The target is a bacterial DUF1653 domain-containing protein.

Target sequence: MSMKTGLYRHYKGKDYFVFQIAHHSETHEPLVVYRCLYGDYSWWVRPMDMFTESVELAGESIARFRFVRELDEQEIRQYAAPAVGDGALE

Starting antibody Fv, numbered sequentially along each chain: VH: EVQLVQSGAEVKKPGESLKISCKGSGYTFTSYWIGWVRQMPGKGLEWMGIINPGSGGTRYSPSFQGQVTISADKSITTAYLQWSSLKASDTAMYYCARPKHKFGDGIFGLWGQGTLVTVSS VL: DIVMTQTPLSSPVTLGQPASISCRSSQSLDTILGDGHLSWLQQRPGQPPRLLIYEDVLRFSGVPDRFSGSGAGTDFTLKISRVEAEDVGVYYCMQDKEFPLTFGGGTKVEIK

Predicted complex (target, then binder):
Amino acid sequence: MSMKTGLYRHYKGKDYFVFQIAHHSETHEPLVVYRCLYGDYSWWVRPMDMFTESVELAGESIARFRFVRELDEQEIRQYAAPAVGDGALE
Amino acid sequence: EVQLVQSGAEVKKPGESLKISCKGSGYTFTSYWIGWVRQMPGKGLEWMGIINPGSGGTRYSPSFQGQVTISADKSITTAYLQWSSLKASDTAMYYCARPKHKFGDGIFGLWGQGTLVTVSS
Amino acid sequence: DIVMTQTPLSSPVTLGQPASISCRSSQSLDTILGDGHLSWLQQRPGQPPRLLIYEDVLRFSGVPDRFSGSGAGTDFTLKISRVEAEDVGVYYCMQDKEFPLTFGGGTKVEIK
């Protein structure tokens, strides 16, 4: 396993829930399945090597998405809950 | 070494056809899109279009749709830009460029050296 | 199409002094995912373009730390903290929020 699931923070400061690693059915490339924890709470996929890359911001090498912490089962259910409108989950 | 190497300068007459090339090496060619950029003498940069060499799918700027053909041959890791009938106004420097990331972002971190095309009677 | 407008058109600068280049887009380059969509390119005389800054603020590998990008939405700035002779050239902004990809008209930086 090449990365942890849970709470991540993008270099621009927004938070995301990484649900799991999927694989592209034809190329077998690992893809990160993740969700915005803001706005419309939409789900996205991104190649794992892009998700986990380091970037240079203000002279520092930092993660594109910094791992914040793992989530327990209750938190996972909360962050995976259906969106009920902008700014809220059920 | 990851690089894009373009074919040499061309001197052509109006009405002639031309196919210029951009060879990618040192990376998995089919994993990255290749874009083409025109720079007319003394002018700025213009995006012409882009190709996914894995699928062969293309997308053109409206200004270039129907004016050129972008293609790729993945067996020799080469992308092409092609005219069926050159005009004097096609005189320009042409660059190929590859995005930084797989799956087609527009962050062009890798550039070919350019191919000067001169079309004159 | 998103129109990219650069100012100034020409920026003569004394060696060792800062330079600042502005780029303005006709619509916001922000998206739901929050990634930036503005790149800065440098073209030295007789050379192909070279990526300096991507995603508004990120410095590309191998680019000196005197180059920095800032901005969001519709207003972006490239700064060179101390201009060196090798920094002479034309600088372009470019957006990748939507097709067609579009460039600014360019800003010529030269030593006075």

All structures and outcomes here are computed rather than measured, so read every effect on binding as a prediction.

## Mutant 1

Light-chain L58->Y changes a CDR-L2 leucine that rests against target Y11, V55 and L57. By the score, the mutant is far inferior to the starting design, our first incumbent. No reliable pose emerges; perhaps tyrosine is too large for this hydrophobic patch.

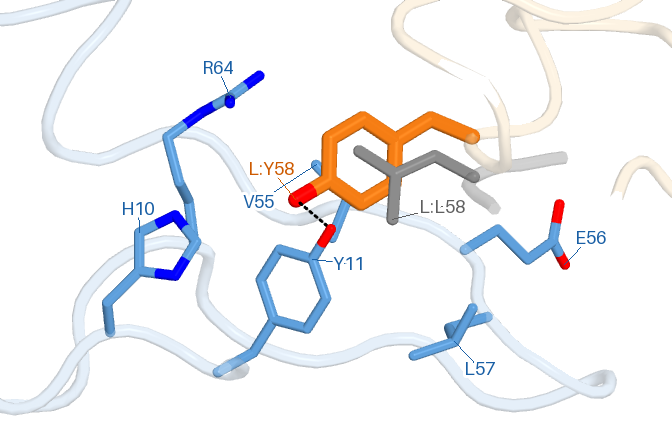
Light-chain L58->Y near target Y11, V55 and L57, with the old side chain gray, the new one orange and target residues blue. Here and below, any dashes link polar atoms that lie close in one sampled model; the text counts only contacts that most of the models share.

## Mutant 2

Heavy-chain H101->Y + light-chain L58->T alters that leucine and a CDR-H3 histidine, which touches target M50 and hydrogen-bonds to target E53. The pair scores as far inferior. The complex cannot be modelled confidently, and neither mutation can be singled out.

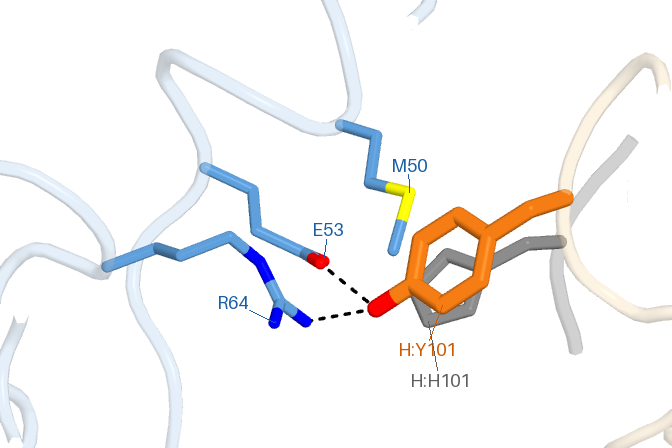
Heavy-chain H101->Y near target M50, E53 and R64.

## Mutant 3

In light-chain L33->F + G36->R + D56->M, the CDR-L1 leucine contacts target W44, Y16 and Y38, the glycine grazes target Y11 and K12, and the aspartate pairs with that lysine. The result is far inferior, with no trustworthy pose. Removing a salt bridge may contribute.

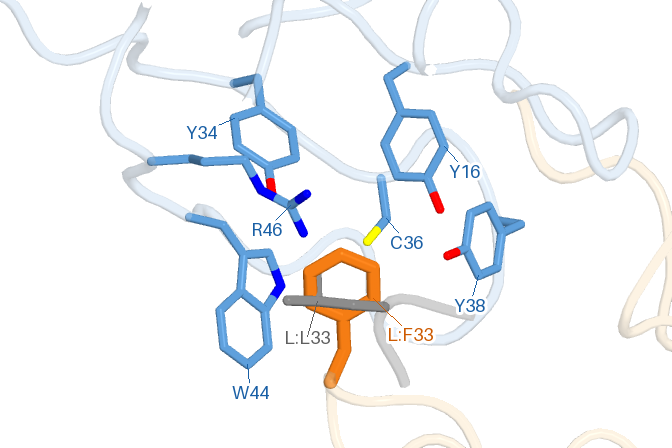
Light-chain L33->F near target Y16, Y38 and W44.

## Mutant 4

Heavy-chain H101->T + light-chain L33->F + light-chain Y54->W changes the same histidine and CDR-L1 leucine, plus a framework tyrosine that brushes target V55 and R64. The score rates it far inferior. Its placement is too uncertain for contacts to explain why.

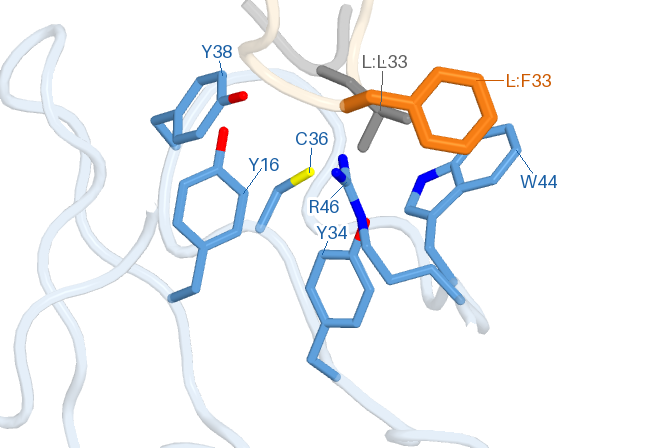
Light-chain L33->F near target Y34, W44 and R46.

## Mutant 5

Light-chain L58->F revisits the leucine against target Y11, V55 and L57. This mutant is inferior by the score. Phenylalanine reaches the same three residues, but neighboring light-chain E55, D56 and R59 each lose a polar bond, suggesting that the ring displaces CDR-L2.

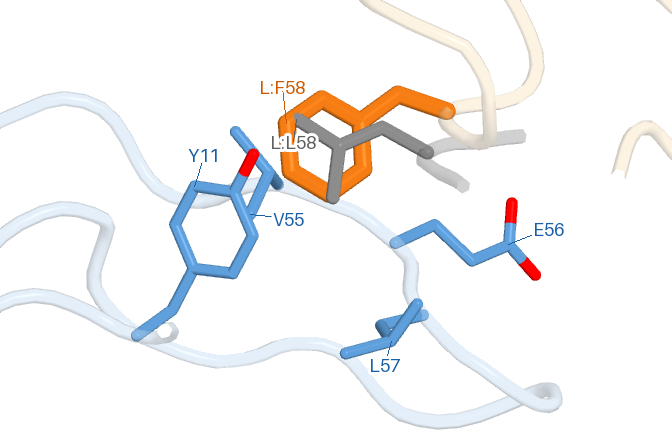
Light-chain L58->F near target Y11, V55 and L57.

## Mutant 6

Light-chain I32->Y + G34->P changes CDR-L1, where isoleucine touches target W44 and bonds through its backbone to target Y38, and glycine skims target H10, K12 and Y38. Superior by the score, this becomes the incumbent.

The tyrosine lies against target C36, Y38, D40 and W44, hydrogen-bonding to Y38 and D40. The proline meets target H10, K12, K14 and Y16. Broader packing and a stiffer loop may both help, though their shares are unknown.

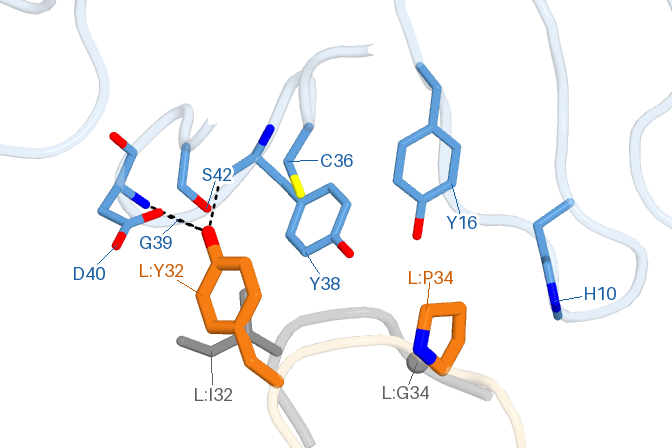
Light-chain I32->Y + G34->P near target H10, Y16, Y38 and D40.

## Mutant 7

Light-chain G36->P replaces the glycine grazing target Y11 and K12. It proves inferior to the new incumbent. Proline presses against target K12, while light-chain Y32 loses its hydrogen bonds to target Y38 and D40, possibly because the loop is distorted.

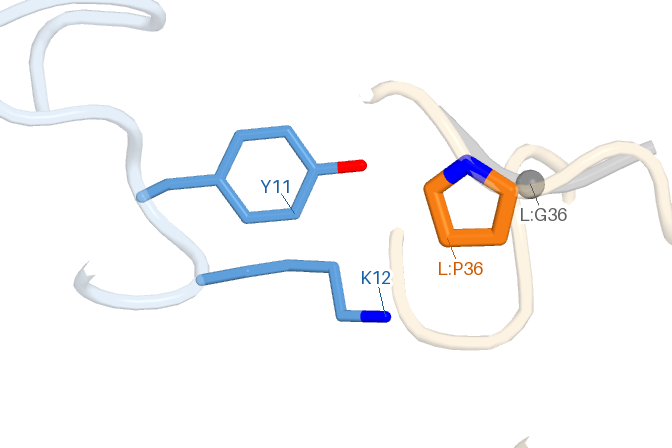
Light-chain G36->P near target Y11 and K12.

## Mutant 8

Light-chain E55->W replaces a CDR-L2 glutamate that hydrogen-bonds to target Y11 and forms a salt bridge with target R64. By the score, it is far inferior. Tryptophan leans on the arginine but cannot balance its charge, and CDR-H3 loses bonds to target E53; both effects probably matter.

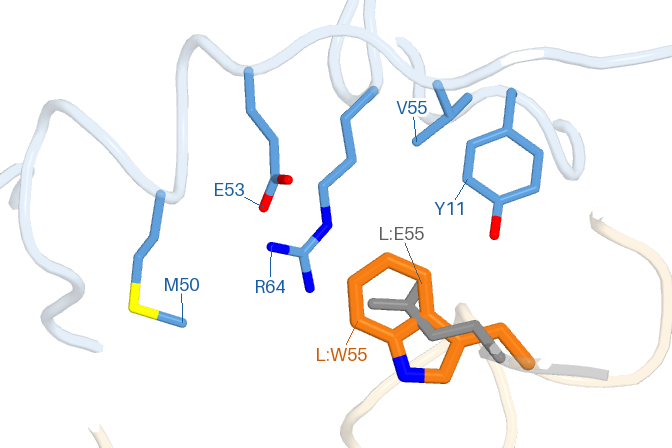
Light-chain E55->W near target Y11, E53 and R64.

## Mutant 9

Heavy-chain H101->K + light-chain Y32->L replaces the histidine on target M50 and E53 and the tyrosine on target C36, Y38, D40 and W44. The score is about level, and the incumbent stays. Lysine keeps only target M50, and leucine only target Y38. New heavy-chain contacts with target E29 and P47 may offset the losses.

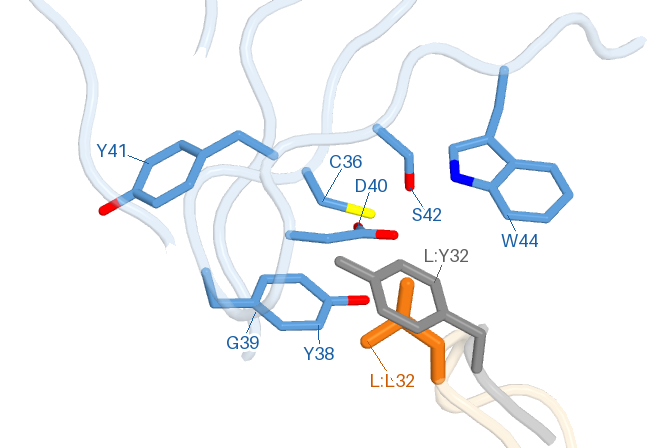
Light-chain Y32->L near target C36, Y38, D40 and W44.

## Mutant 10

Heavy-chain H101->Y + light-chain L33->E + light-chain R59->S spans three loops. The histidine contacts target M50 and E53, the leucine touches target W44, and the arginine forms a salt bridge with target E56. The combination is superior by the score, and all three mutations carry forward.

Tyrosine keeps the histidine's contacts and adds a hydrogen bond to target R64. Glutamate still touches target W44, and its backbone bonds to target Y34 and R46. Serine gives up the salt bridge but retains the backbone pairing with target E56. The added bonds plausibly help, but no mutation is isolated.

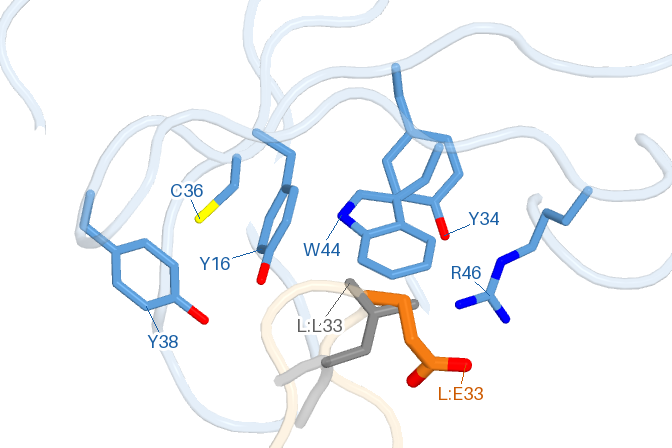
Light-chain L33->E near target Y34, W44 and R46.

## Mutant 11

Heavy-chain F103->V shrinks a CDR-H3 residue that now only brushes target E29. The score finds it superior, making it the incumbent. Valine settles against target P47 and M50, and light-chain Y32 gains packing with target W44. The compact side chain seems to fit where the ring does not.

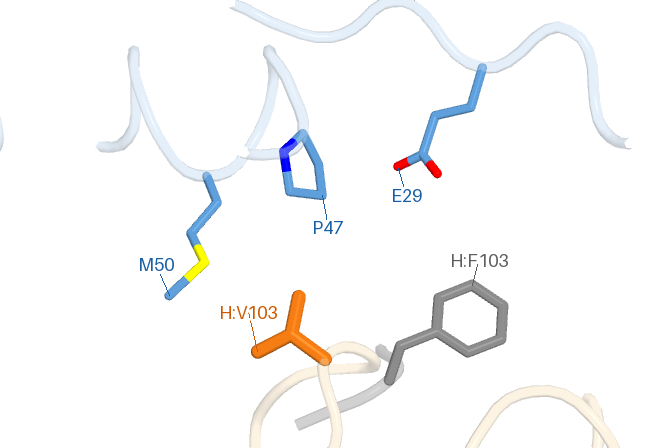
Heavy-chain F103->V near target E29, P47 and M50.

## Mutant 12

Light-chain P34->Q + E55->L replaces the proline on target H10, Y16 and F65 and the glutamate bonded to target Y11 and R64. This pair is far inferior. Glutamine hydrogen-bonds to the backbone of target K12, G13 and K14, but leucine hardly reaches the target. Losing the acid may outweigh those new bonds.

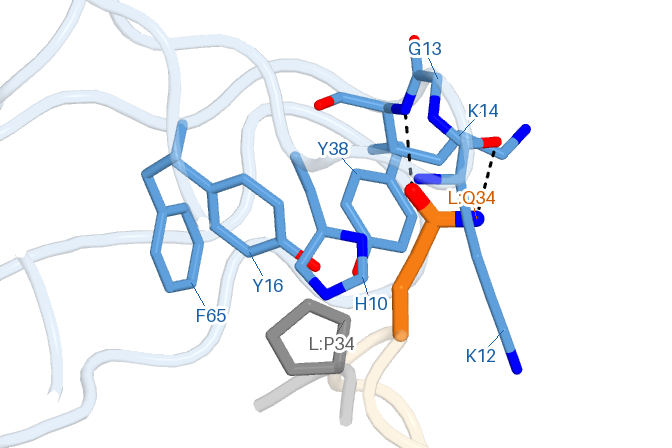
Light-chain P34->Q near target H10, K12, K14 and Y16.

## Mutant 13

Heavy-chain Y101->I + light-chain S59->K changes the tyrosine contacting target M50, E53 and R64 and the serine paired with target E56. It ranks as inferior. Lysine restores the salt bridge to target E56, while isoleucine makes no lasting contact, suggesting that the tyrosine's interactions are worth more.

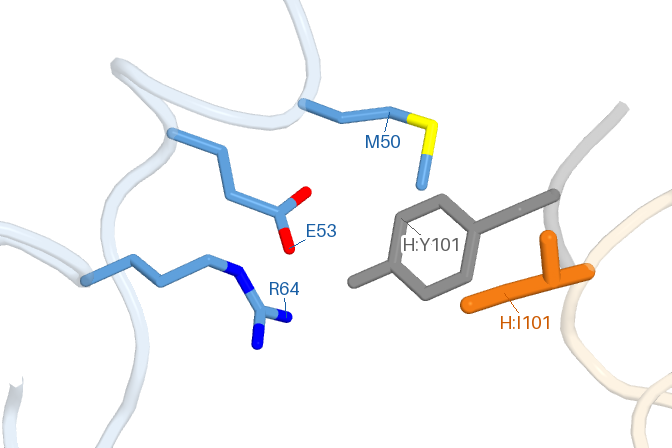
Heavy-chain Y101->I near target M50, E53 and R64.

## Mutant 14

In light-chain Y32->W + G36->K, the tyrosine covers target C36, Y38, G39, D40 and W44, and the glycine's backbone now bonds to target Y11. The score places the mutant far below the incumbent. Tryptophan loses target C36 and W44, and lysine finds no steady partner. Either may crowd CDR-L1.

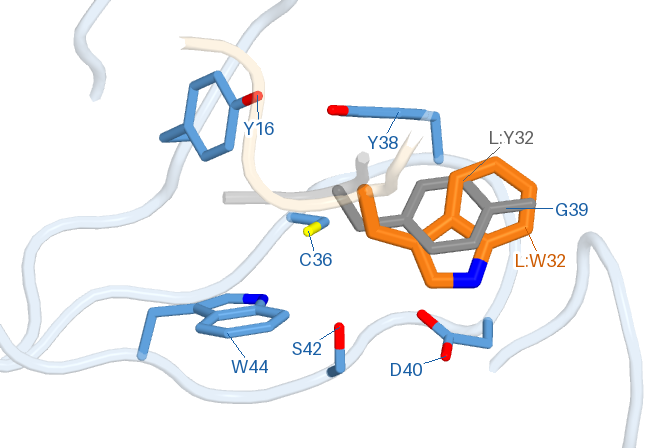
Light-chain Y32->W near target C36, Y38, D40 and W44.

## Mutant 15

Light-chain G36->A + Y54->T alters the glycine bonded to target Y11 and the framework tyrosine skimming target V55. The outcome is far inferior. Neither new residue engages the target appreciably, and light-chain E55 loses its bonds to target Y11. The original residues may support loop shape despite their sparse contacts.

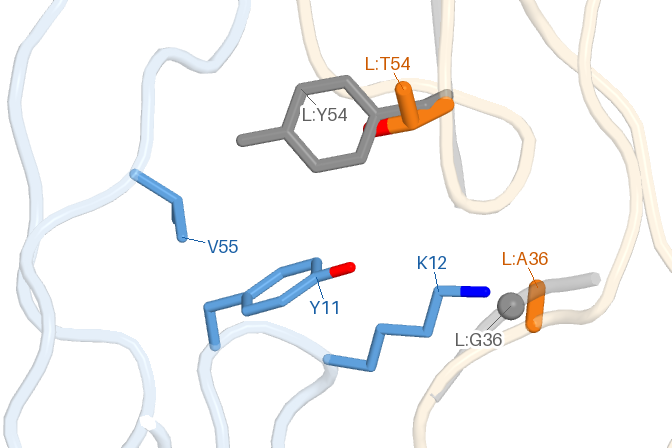
Light-chain G36->A + Y54->T near target Y11, K12 and V55.

## Mutant 16

Light-chain E55->I changes only the glutamate bonded to target Y11 and R64. It is far inferior by the score. Isoleucine merely grazes both, and light-chain Y32 loses contact with target C36 and W44. A nonpolar side chain apparently cannot replace this polar anchor.

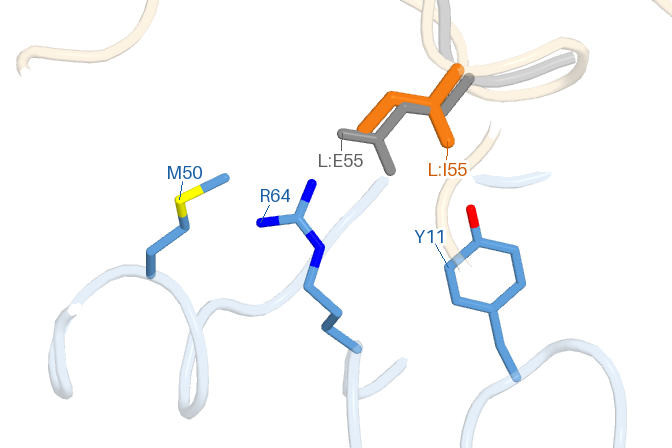
Light-chain E55->I near target Y11, M50 and R64.

## Mutant 17

Light-chain E55->Y exchanges the same partner of target Y11 and R64 for a hydroxyl-bearing ring. The score judges it inferior. Tyrosine makes only glancing contact with target Y11, K12, M50 and R64, again suggesting a need for the carboxylate. The contacts do not explain why it costs less than isoleucine.

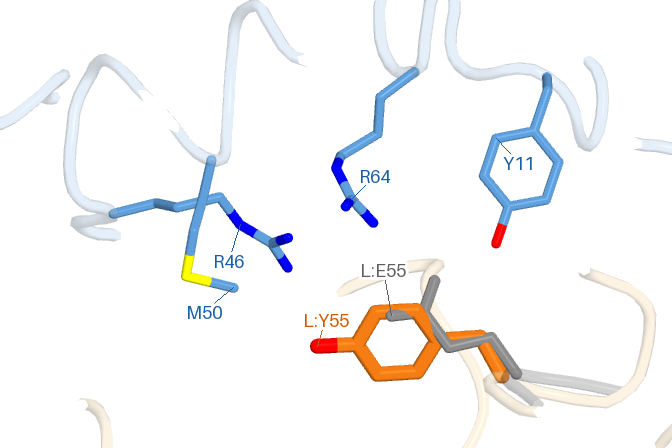
Light-chain E55->Y near target Y11, M50 and R64.

## The final design and its interface

Mutant 11 is the overall best, far superior to the start by the score and with a confidently predicted interface. It carries heavy-chain H101->Y + F103->V and light-chain I32->Y + L33->E + G34->P + R59->S.

Final sequence: VH: EVQLVQSGAEVKKPGESLKISCKGSGYTFTSYWIGWVRQMPGKGLEWMGIINPGSGGTRYSPSFQGQVTISADKSITTAYLQWSSLKASDTAMYYCARPKYKVGDGIFGLWGQGTLVTVSS VL: DIVMTQTPLSSPVTLGQPASISCRSSQSLDTYEPDGHLSWLQQRPGQPPRLLIYEDVLSFSGVPDRFSGSGAGTDFTLKISRVEAEDVGVYYCMQDKEFPLTFGGGTKVEIK

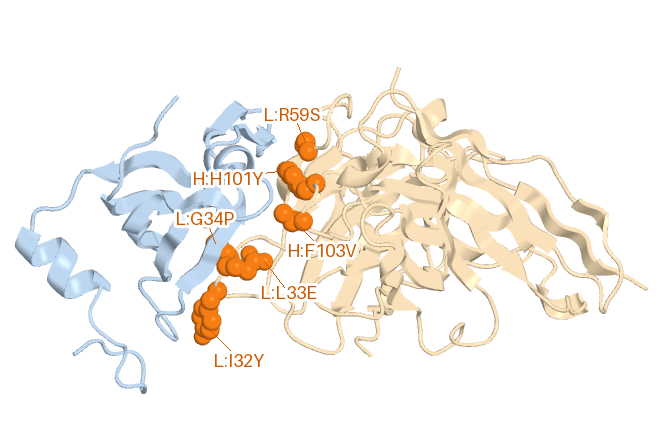
The final complex, with the target pale blue, the binder pale orange and side chains that differ from the start as orange spheres.

The predictions favor light-chain acids facing the target's basic residues. Light-chain E55, bonded to target Y11 and R64, has the strongest support, since every replacement is inferior. Light-chain E33 and D35 pair with target R46, and light-chain D56 with target K12, though none is tested alone.

Around these charges, they favor side chains sized to fit: tyrosine and proline at light-chain 32 and 34 against the target's aromatic residues, leucine at light-chain 58 against target Y11 and V55, and valine at heavy-chain 103 against target P47 and M50. Tyrosine at heavy-chain 101 combines packing with hydrogen bonds to target E53 and R64. Light-chain 59 can hold target E56 through its backbone without a positive charge.

The predictions argue against neutral residues at light-chain 55, aromatic rings at light-chain 58, and replacing the glycine at light-chain 36, although only proline is tested there on its own.